# Substitutions in a minibinder against an IS110-like transposase domain

The target, a transposase IS110-like N-terminal domain-containing protein from Pseudomonadota, presents a helical surface on which aliphatic and aromatic side chains lie among hydroxyl groups and lysines. A binder must cover the nonpolar parts while leaving the polar groups with partners or with access to water.

Target sequence: MYRTKVGVDLAKNIIQVCTLHGKKVTSNVGMSTVEFSLWLAKSKPVTVAFEACSTSNYWYQQAIKAGHDARLISAKLVKAVRQNQKTDKNDALAIAQTLFLPEVSFINGKNIEQQQLQSIQRLRELAIKSQNASQKQIVSLLLELNIRLPNT

Starting 90-residue binder: GKAREARAERTSRKLERQIVDAIIDVAAAIRKVGGDPAKRQQVAREFAASPQKQAIMDTFNELKAVTGSDADPKDFEKMLMRAIQEVVDS

Structure prediction before any mutation:
């Protein structure tokens, strides 16, 4: 593991990134999807933890490809570490704090076939929940890239 | 209606995924090339001429058509290449 440890909470509309240097929190900020991809691409190698969920395998693989020490953490361990109210900032902090636990508790990444099956399940869930969010997602992406859309 | 909104959402998610893939693929290439500024800039030029970049532009244009946006593809392309250049310069 690297000395810099990062916990990432993959919320629906925001990626919360909590950075620890040793045991001290040095930042805990929200990022867009493109901002987080740039952060992964531009950062020196760090240890990055994700809670295992429907979307985390993709980001786990992107972090590995960008040269980081990526880890998947069970939701059970994250819940056990979380001491405060369930917020994006507190969840990202709890995920980062799991990196001080013995490594025997970490989950390995899934193979491509399993990732495809999880992606199908995520698409089904998103189709149910995000129908009214599609215009917000488009605007958020294009505002990140500094492009405007007509309002609907 | 619902079919148009669903297509816009699917296309937006596809575009987002393609942009992230490109940023991370360029980062991996930059790591392999090392610190030589000329070789790093060559990575950016190869992306600019790549089928991957063209696929991103095609998905953007599909999203533009589905949503009725007046966003300029040239502006989007410039912003995409700025993001790639930030990785090259990192």
């Amino acid at each position: 593991m690297y000395r810099t440890k990062v916990g990432v909470d993959l919320a629906k509309n925001i990626i919360q990134v909590c950075t620890l240097h040793g045991k001290k929190v040095t930042s805990n900020v929200g990022m867009s999807t493109v901002e987080f991809s740039l952060w992964l691409a531009k950062s020196k190698p760090v240890t990055v933890a994700f809670e295992a969920c429907s979307t985390s395998n993709y980001w786990y693989q992107q972090a590995i490809k960008a040269g980081h020490d990526a880890r998947l953490i069970s939701a059970k361990l994250v819940k056990a570490v979380r001491q405060n109210q369930k917020t994006d900032k507190n969840d990202a902090l709890a995920i980062a704090q799991t990196l001080f636990l013995p490594e025997v508790s970490f989950i390995n990444g899934k193979n491509i076939e399993q990732q495809q099956l999880q992606s199908i399940q995520r698409l089904r869930e998103l189709a149910i929940k995000s129908q009214n969010a599609s215009q917000k997602q488009i605007v958020s992406l294009l505002l990140e890239l500094n492009i405007r859309l007509p309002n609907t | 209606g619902k079919a148009r909104e669903a297509r816009a959402e699917r296309t937006s998610r596809k575009l987002e995924r393609q942009i992230v893939d490109a940023i991370i693929d360029v980062a991996a290439a930059i790591r392999k090339v090392g610190g030589d500024p000329a070789k790093r800039q060559q990575v950016a030029r190869e992306f600019a001429a790549s089928p991957q970049k063209q696929a991103i532009m095609d998905t953007f244009n599909e999203l533009k058509a589905v949503t009725g946006s007046d966003a300029d593809p040239k502006d989007f392309e410039k912003m995409l290449m700025r993001a790639i250049q930030e990785v090259v310069d990192s």

All structures and changes in binding described here come from computational prediction, with no laboratory measurement.

In the starting model, binder helix 1 lays V20, I23 and I24 around target S37, while binder R17 and D21 meet target Y58. Helix 4 reaches target L38, A41 and K42, and further contacts extend to the target segment from S130 to I147. Each round is compared with the parent sequence, the best design up to that point.

Round 1. With R17Q and I23Q, computed binding goes down sharply. In the parent, binder R17 rests against target Y58, and binder I23 against target S37 and L38. The variant cannot be placed reliably. A polar amide may suit the leucine surface poorly, but either substitution could be responsible.

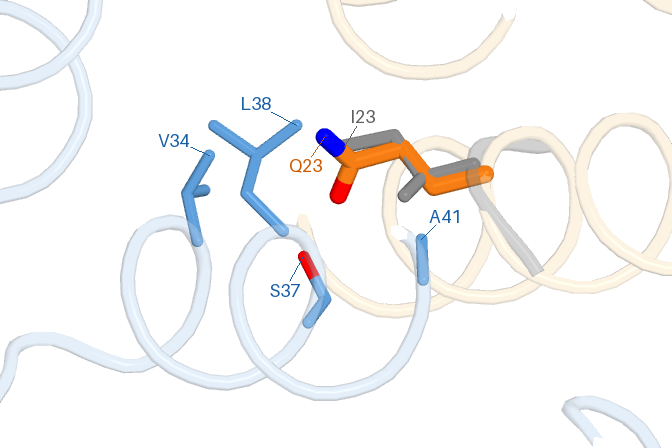
Binder I23Q near target V34, S37, L38 and A41, with the old side chain gray, the new one orange and target residues blue. Only one of the repeated predictions is pictured each time, with dashes for its possible hydrogen bonds; only those that persist from model to model count as bonds in the text.

Round 2. S12T with E86K comes out far behind in the prediction. Binder S12 only grazes the target, whereas E86 on helix 4 forms a salt bridge with target K42. No dependable pose emerges, plausibly because the charge reversal sets one lysine against another.

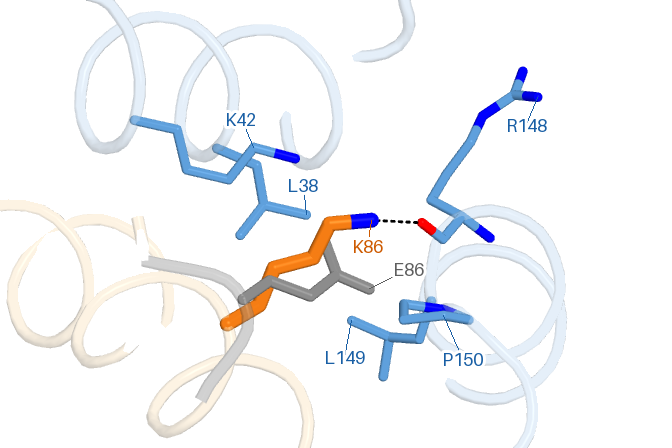
Binder E86K with target L38, K42 and R148.

Round 3. K2R and R17A lower computed binding. Binder position 2 has no lasting contact in either form, while alanine at 17 scarcely reaches target Y58. The loss of a long side chain lying against the aromatic ring is the likelier cause.

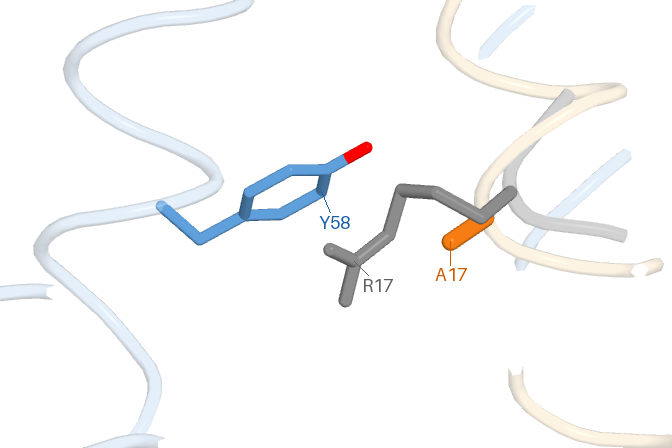
Binder R17A beside target Y58.

Round 4. K2P and V20A raise computed binding, and both enter the parent sequence. Binder position 2 stays out of the interface. Valine at 20 sits against target S37, Y58 and W59, which alanine only brushes. The pose shifts, and binder I19 gains contact with target V34. A smaller side chain may let helix 1 settle more favorably, although the proline could also contribute.

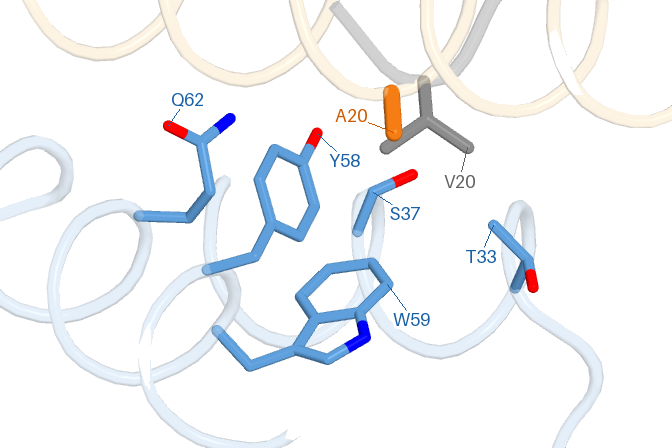
Binder V20A among target T33, S37, Y58, W59 and Q62.

Round 5. Combining E16Y with L63F sends computed binding far down. In the parent, binder E16 touches target T33 and L141, and L63 on binder helix 3 touches target I138. The aromatic replacements may be too bulky, but the variant's placement is too uncertain to show this.

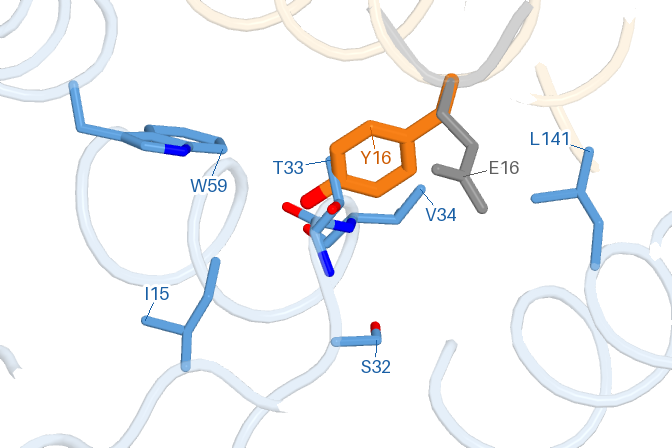
Binder E16Y near target T33, V34, W59 and L141.

Round 6. The variant carrying R4A, A20F and I24M falls far behind in the prediction, with no trustworthy pose. Binder R4 has no stable contact in the parent, while I24 nestles among target S37, L40, Q62 and K65. Phenylalanine probably crowds the space around position 20, and flexible methionine may fit less well than branched isoleucine.

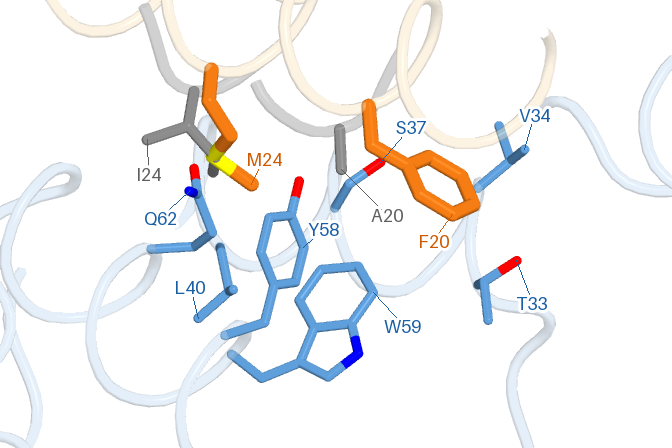
Binder A20F and I24M with target S37, L40, Y58, W59 and Q62.

Round 7. G1S and A83M come out ahead in the prediction and are carried forward. Binder position 1 has no persistent partner before or after. On helix 4, alanine at 83 reaches only target L38, whereas methionine also reaches target V34 in a shifted pose. Fuller coverage of this nonpolar patch is a reasonable explanation.

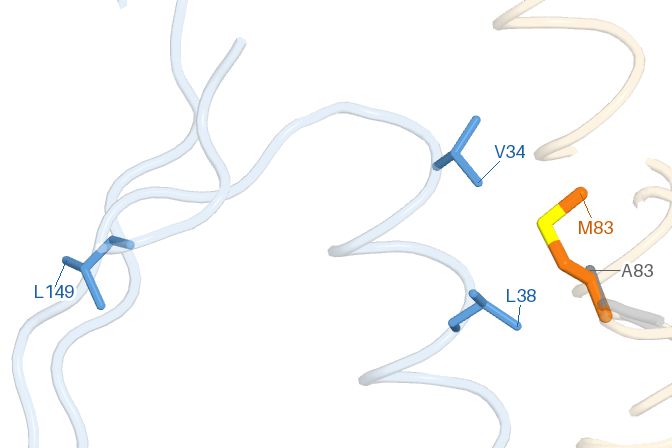
Binder A83M with target V34, L38 and L149.

Round 8. Computed binding drops steeply with E16L and M83I. The parent's E16 lies against target T33, and its M83 spans target V34 and L38. The new contacts cannot be assigned. Isoleucine is shorter and branches near the backbone, so it may lack methionine's reach, but losing the glutamate could matter as much.

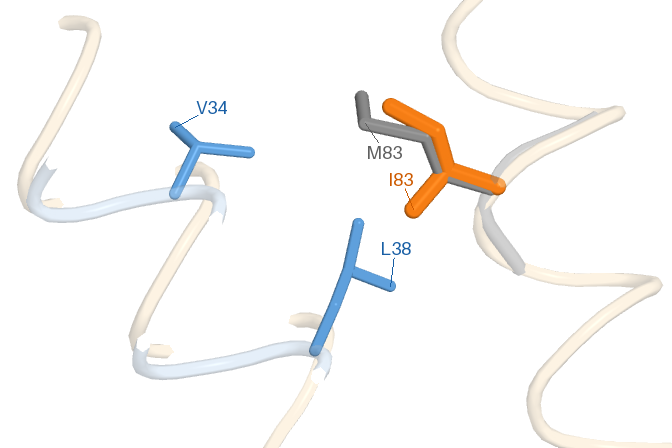
Binder M83I beside target V34 and L38.

Round 9. With Q41E, E46D and M79K, computed binding goes up, and all three join the parent sequence. Binder positions 41 and 46 lie on helix 2 and position 79 on helix 4. None holds a consistent target contact in the parent or the variant. The pose shifts, but the contacts do not explain the gain.

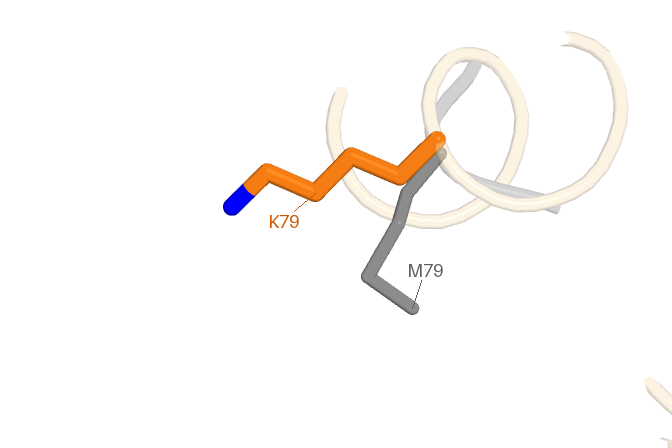
Binder M79K, with no target residue near enough to draw.

Round 10. E16A, D21I and R31F together leave the design far behind in the prediction. In the parent, these helix 1 residues respectively touch target T33, hydrogen bond to target Y58, and lie over target A66 and G67. The variant has no reliable placement. Isoleucine's side chain cannot accept the tyrosine's hydrogen bond, which is one of several possible causes.

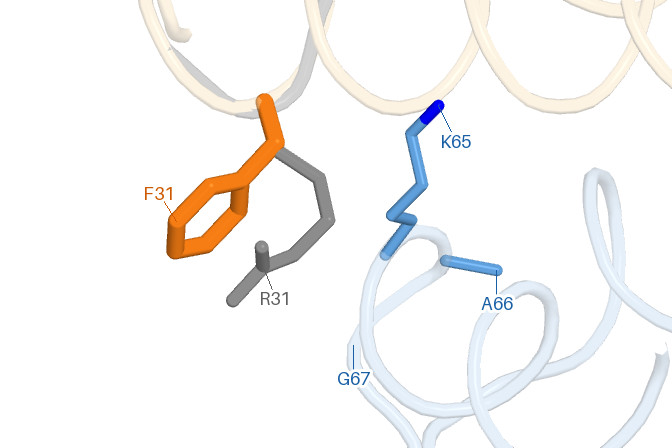
Binder R31F near target K65, A66 and G67.

Round 11. R17Q and A20T produce a large fall in computed binding. Binder Q17 still meets target Y58, and binder T20 presses on target S37 and W59, where alanine makes only light contact. The pose moves, and binder E16 loses target T33. The branched threonine may displace helix 1, though the loss of arginine's charge could also count.

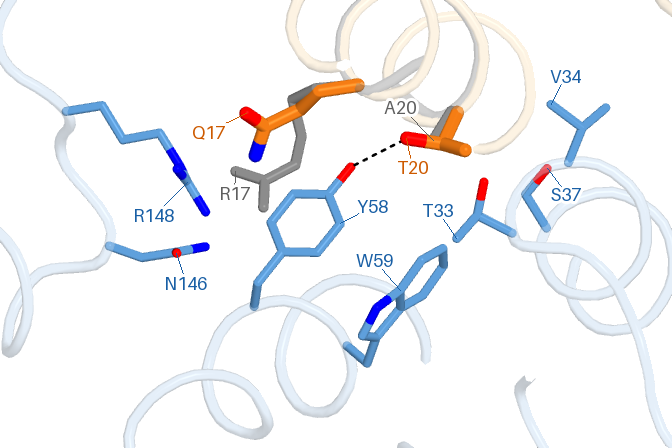
Binder R17Q and A20T with target T33, S37, Y58 and W59.

Round 12. A20G with I24V comes out far behind in the prediction. Binder G20 only skims the surface, and V24 keeps target Q62 and K65 but gives up target S37 and L40. In the shifted pose, binder D21 gains a hydrogen bond to target Q62, while binder R31 loses target A66 and binder M83 loses target V34. The smaller residues appear to underfill the site, and glycine may also destabilize the helix.

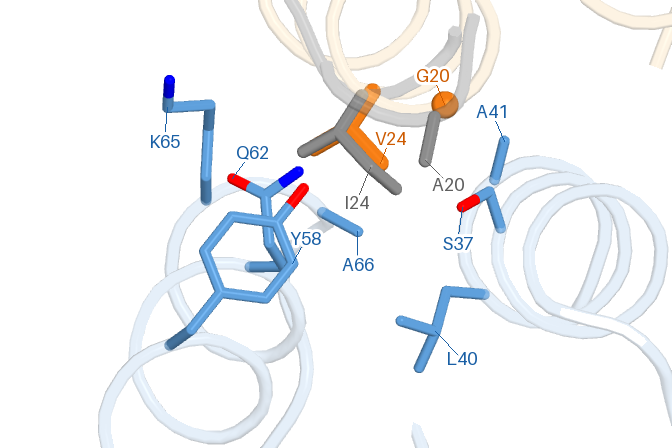
Binder A20G and I24V with target S37, L40, Q62 and K65.

Round 13. With R31H and E86D, computed binding goes down greatly, and the pose becomes uncertain. Both side chains are shortened. Histidine may not reach target A66 and G67 as arginine does, and aspartate, despite keeping the charge, may fall short of the salt bridge to target K42.

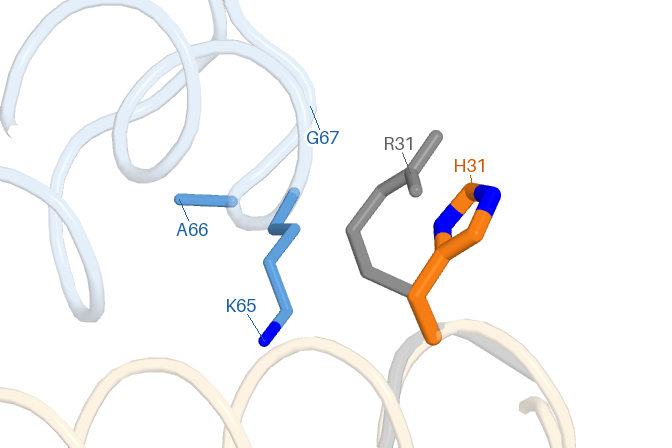
Binder R31H beside target K65, A66 and G67.

Round 14. A20V and A28S come out behind in the prediction. Binder position 28 touches target K65 as either residue. Valine at 20 regains its contacts with target S37, Y58 and W59, and the pose shifts. Together with round 4, this suggests that alanine fits better despite touching less, although neither round changes position 20 alone.

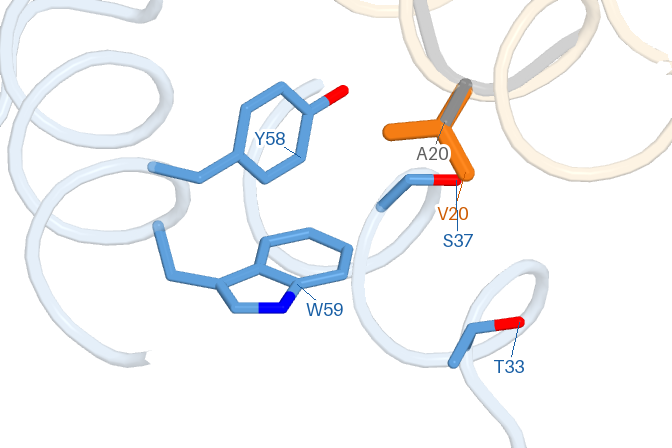
Binder A20V among target T33, S37, Y58 and W59.

Round 15. R17V, D25R and V87A cut computed binding severely, leaving no credible pose. In the parent, binder R17 meets target Y58, binder D25 forms a salt bridge with target K65, and binder V87 covers target A41. Arginine at 25 would be expected to repel the lysine, while the other substitutions probably reduce contact.

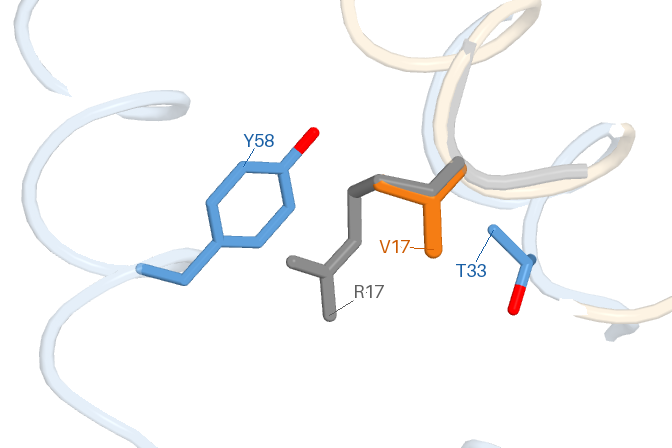
Binder R17V with target T33 and Y58.

Round 16. The prediction puts R17Y with D21A far behind the parent. Both original binder residues engage target Y58, arginine by lying against it and aspartate through a hydrogen bond. The variant's arrangement is unresolved, but alanine cannot keep that bond, and an added aromatic ring apparently does not compensate.

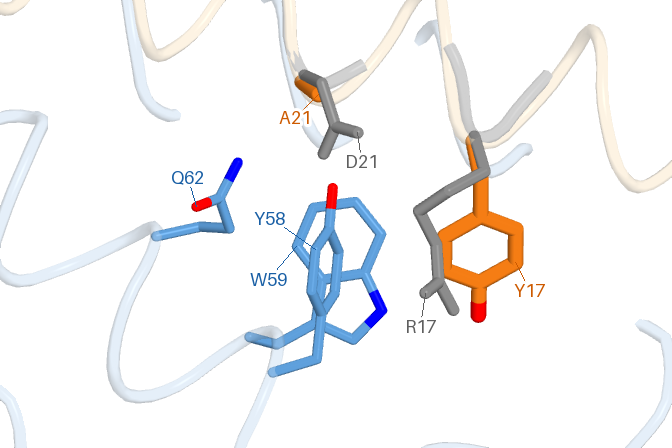
Binder R17Y and D21A near target Y58, W59 and Q62.

Round 17. E16K and S90G bring computed binding far down. Binder K16 still touches target T33, but glycine at the binder's C terminus drops the serine's contact with target K42. As the pose shifts, binder R31 leaves target A66, and binder E86 no longer rests against target K42. The cost may come from these scattered losses and cannot be assigned to one substitution.

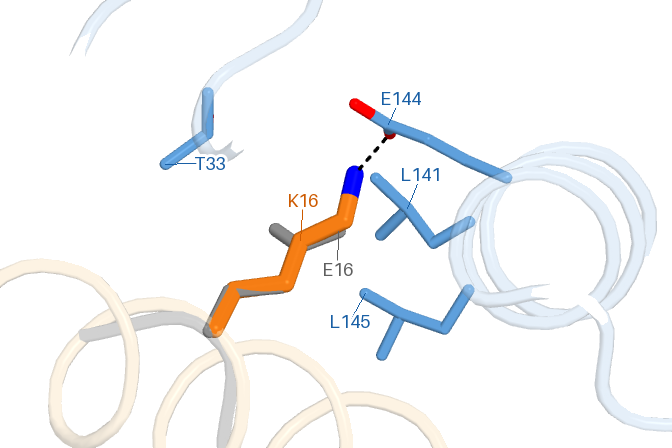
Binder E16K with target T33, L141, E144 and L145.

The best design is the one from round 9, carrying G1S, K2P, V20A, Q41E, E46D, M79K and A83M. It comes out far ahead of the start in the prediction. Its interface is confidently modelled and no longer includes the target segment from S130 to I147.

Final sequence: SPAREARAERTSRKLERQIADAIIDVAAAIRKVGGDPAKREQVARDFAASPQKQAIMDTFNELKAVTGSDADPKDFEKKLMRMIQEVVDS

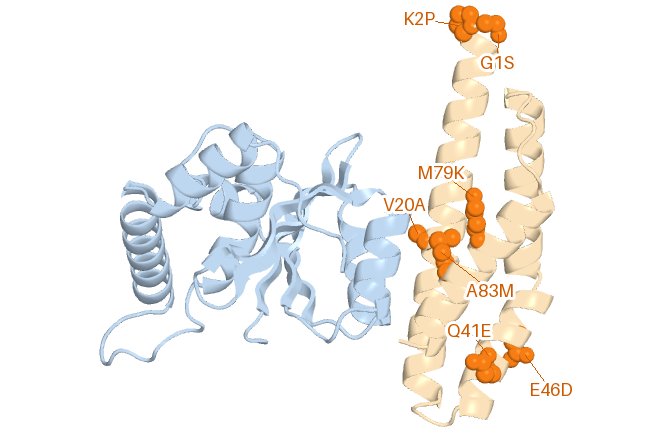
The final complex, with the target pale blue, the binder pale orange and side chains that differ from the start as orange spheres.

For this target, the predictions favor an interface carried by binder helices 1 and 4, although every round combines substitutions and individual preferences are therefore inferred. The favored center is nonpolar: binder I19, I23 and a long M83 cover target V34 and L38, binder I24 reaches target L40, and binder A27 and V87 meet target A41. Binder position 20 does best as alanine, since variants with glycine, threonine, valine or phenylalanine there all trail.

Around this center, the predictions favor binder D25 and E86 opposite target K65 and K42, and binder R17 and D21 at target Y58. They also favor keeping binder E16 beside target T33 and the long binder R31 over target A66 and G67. The changes to avoid are positive charges facing the target lysines, shortened side chains at these polar contacts, added bulk at binder position 20, and smaller or more polar replacements for binder I23 and I24.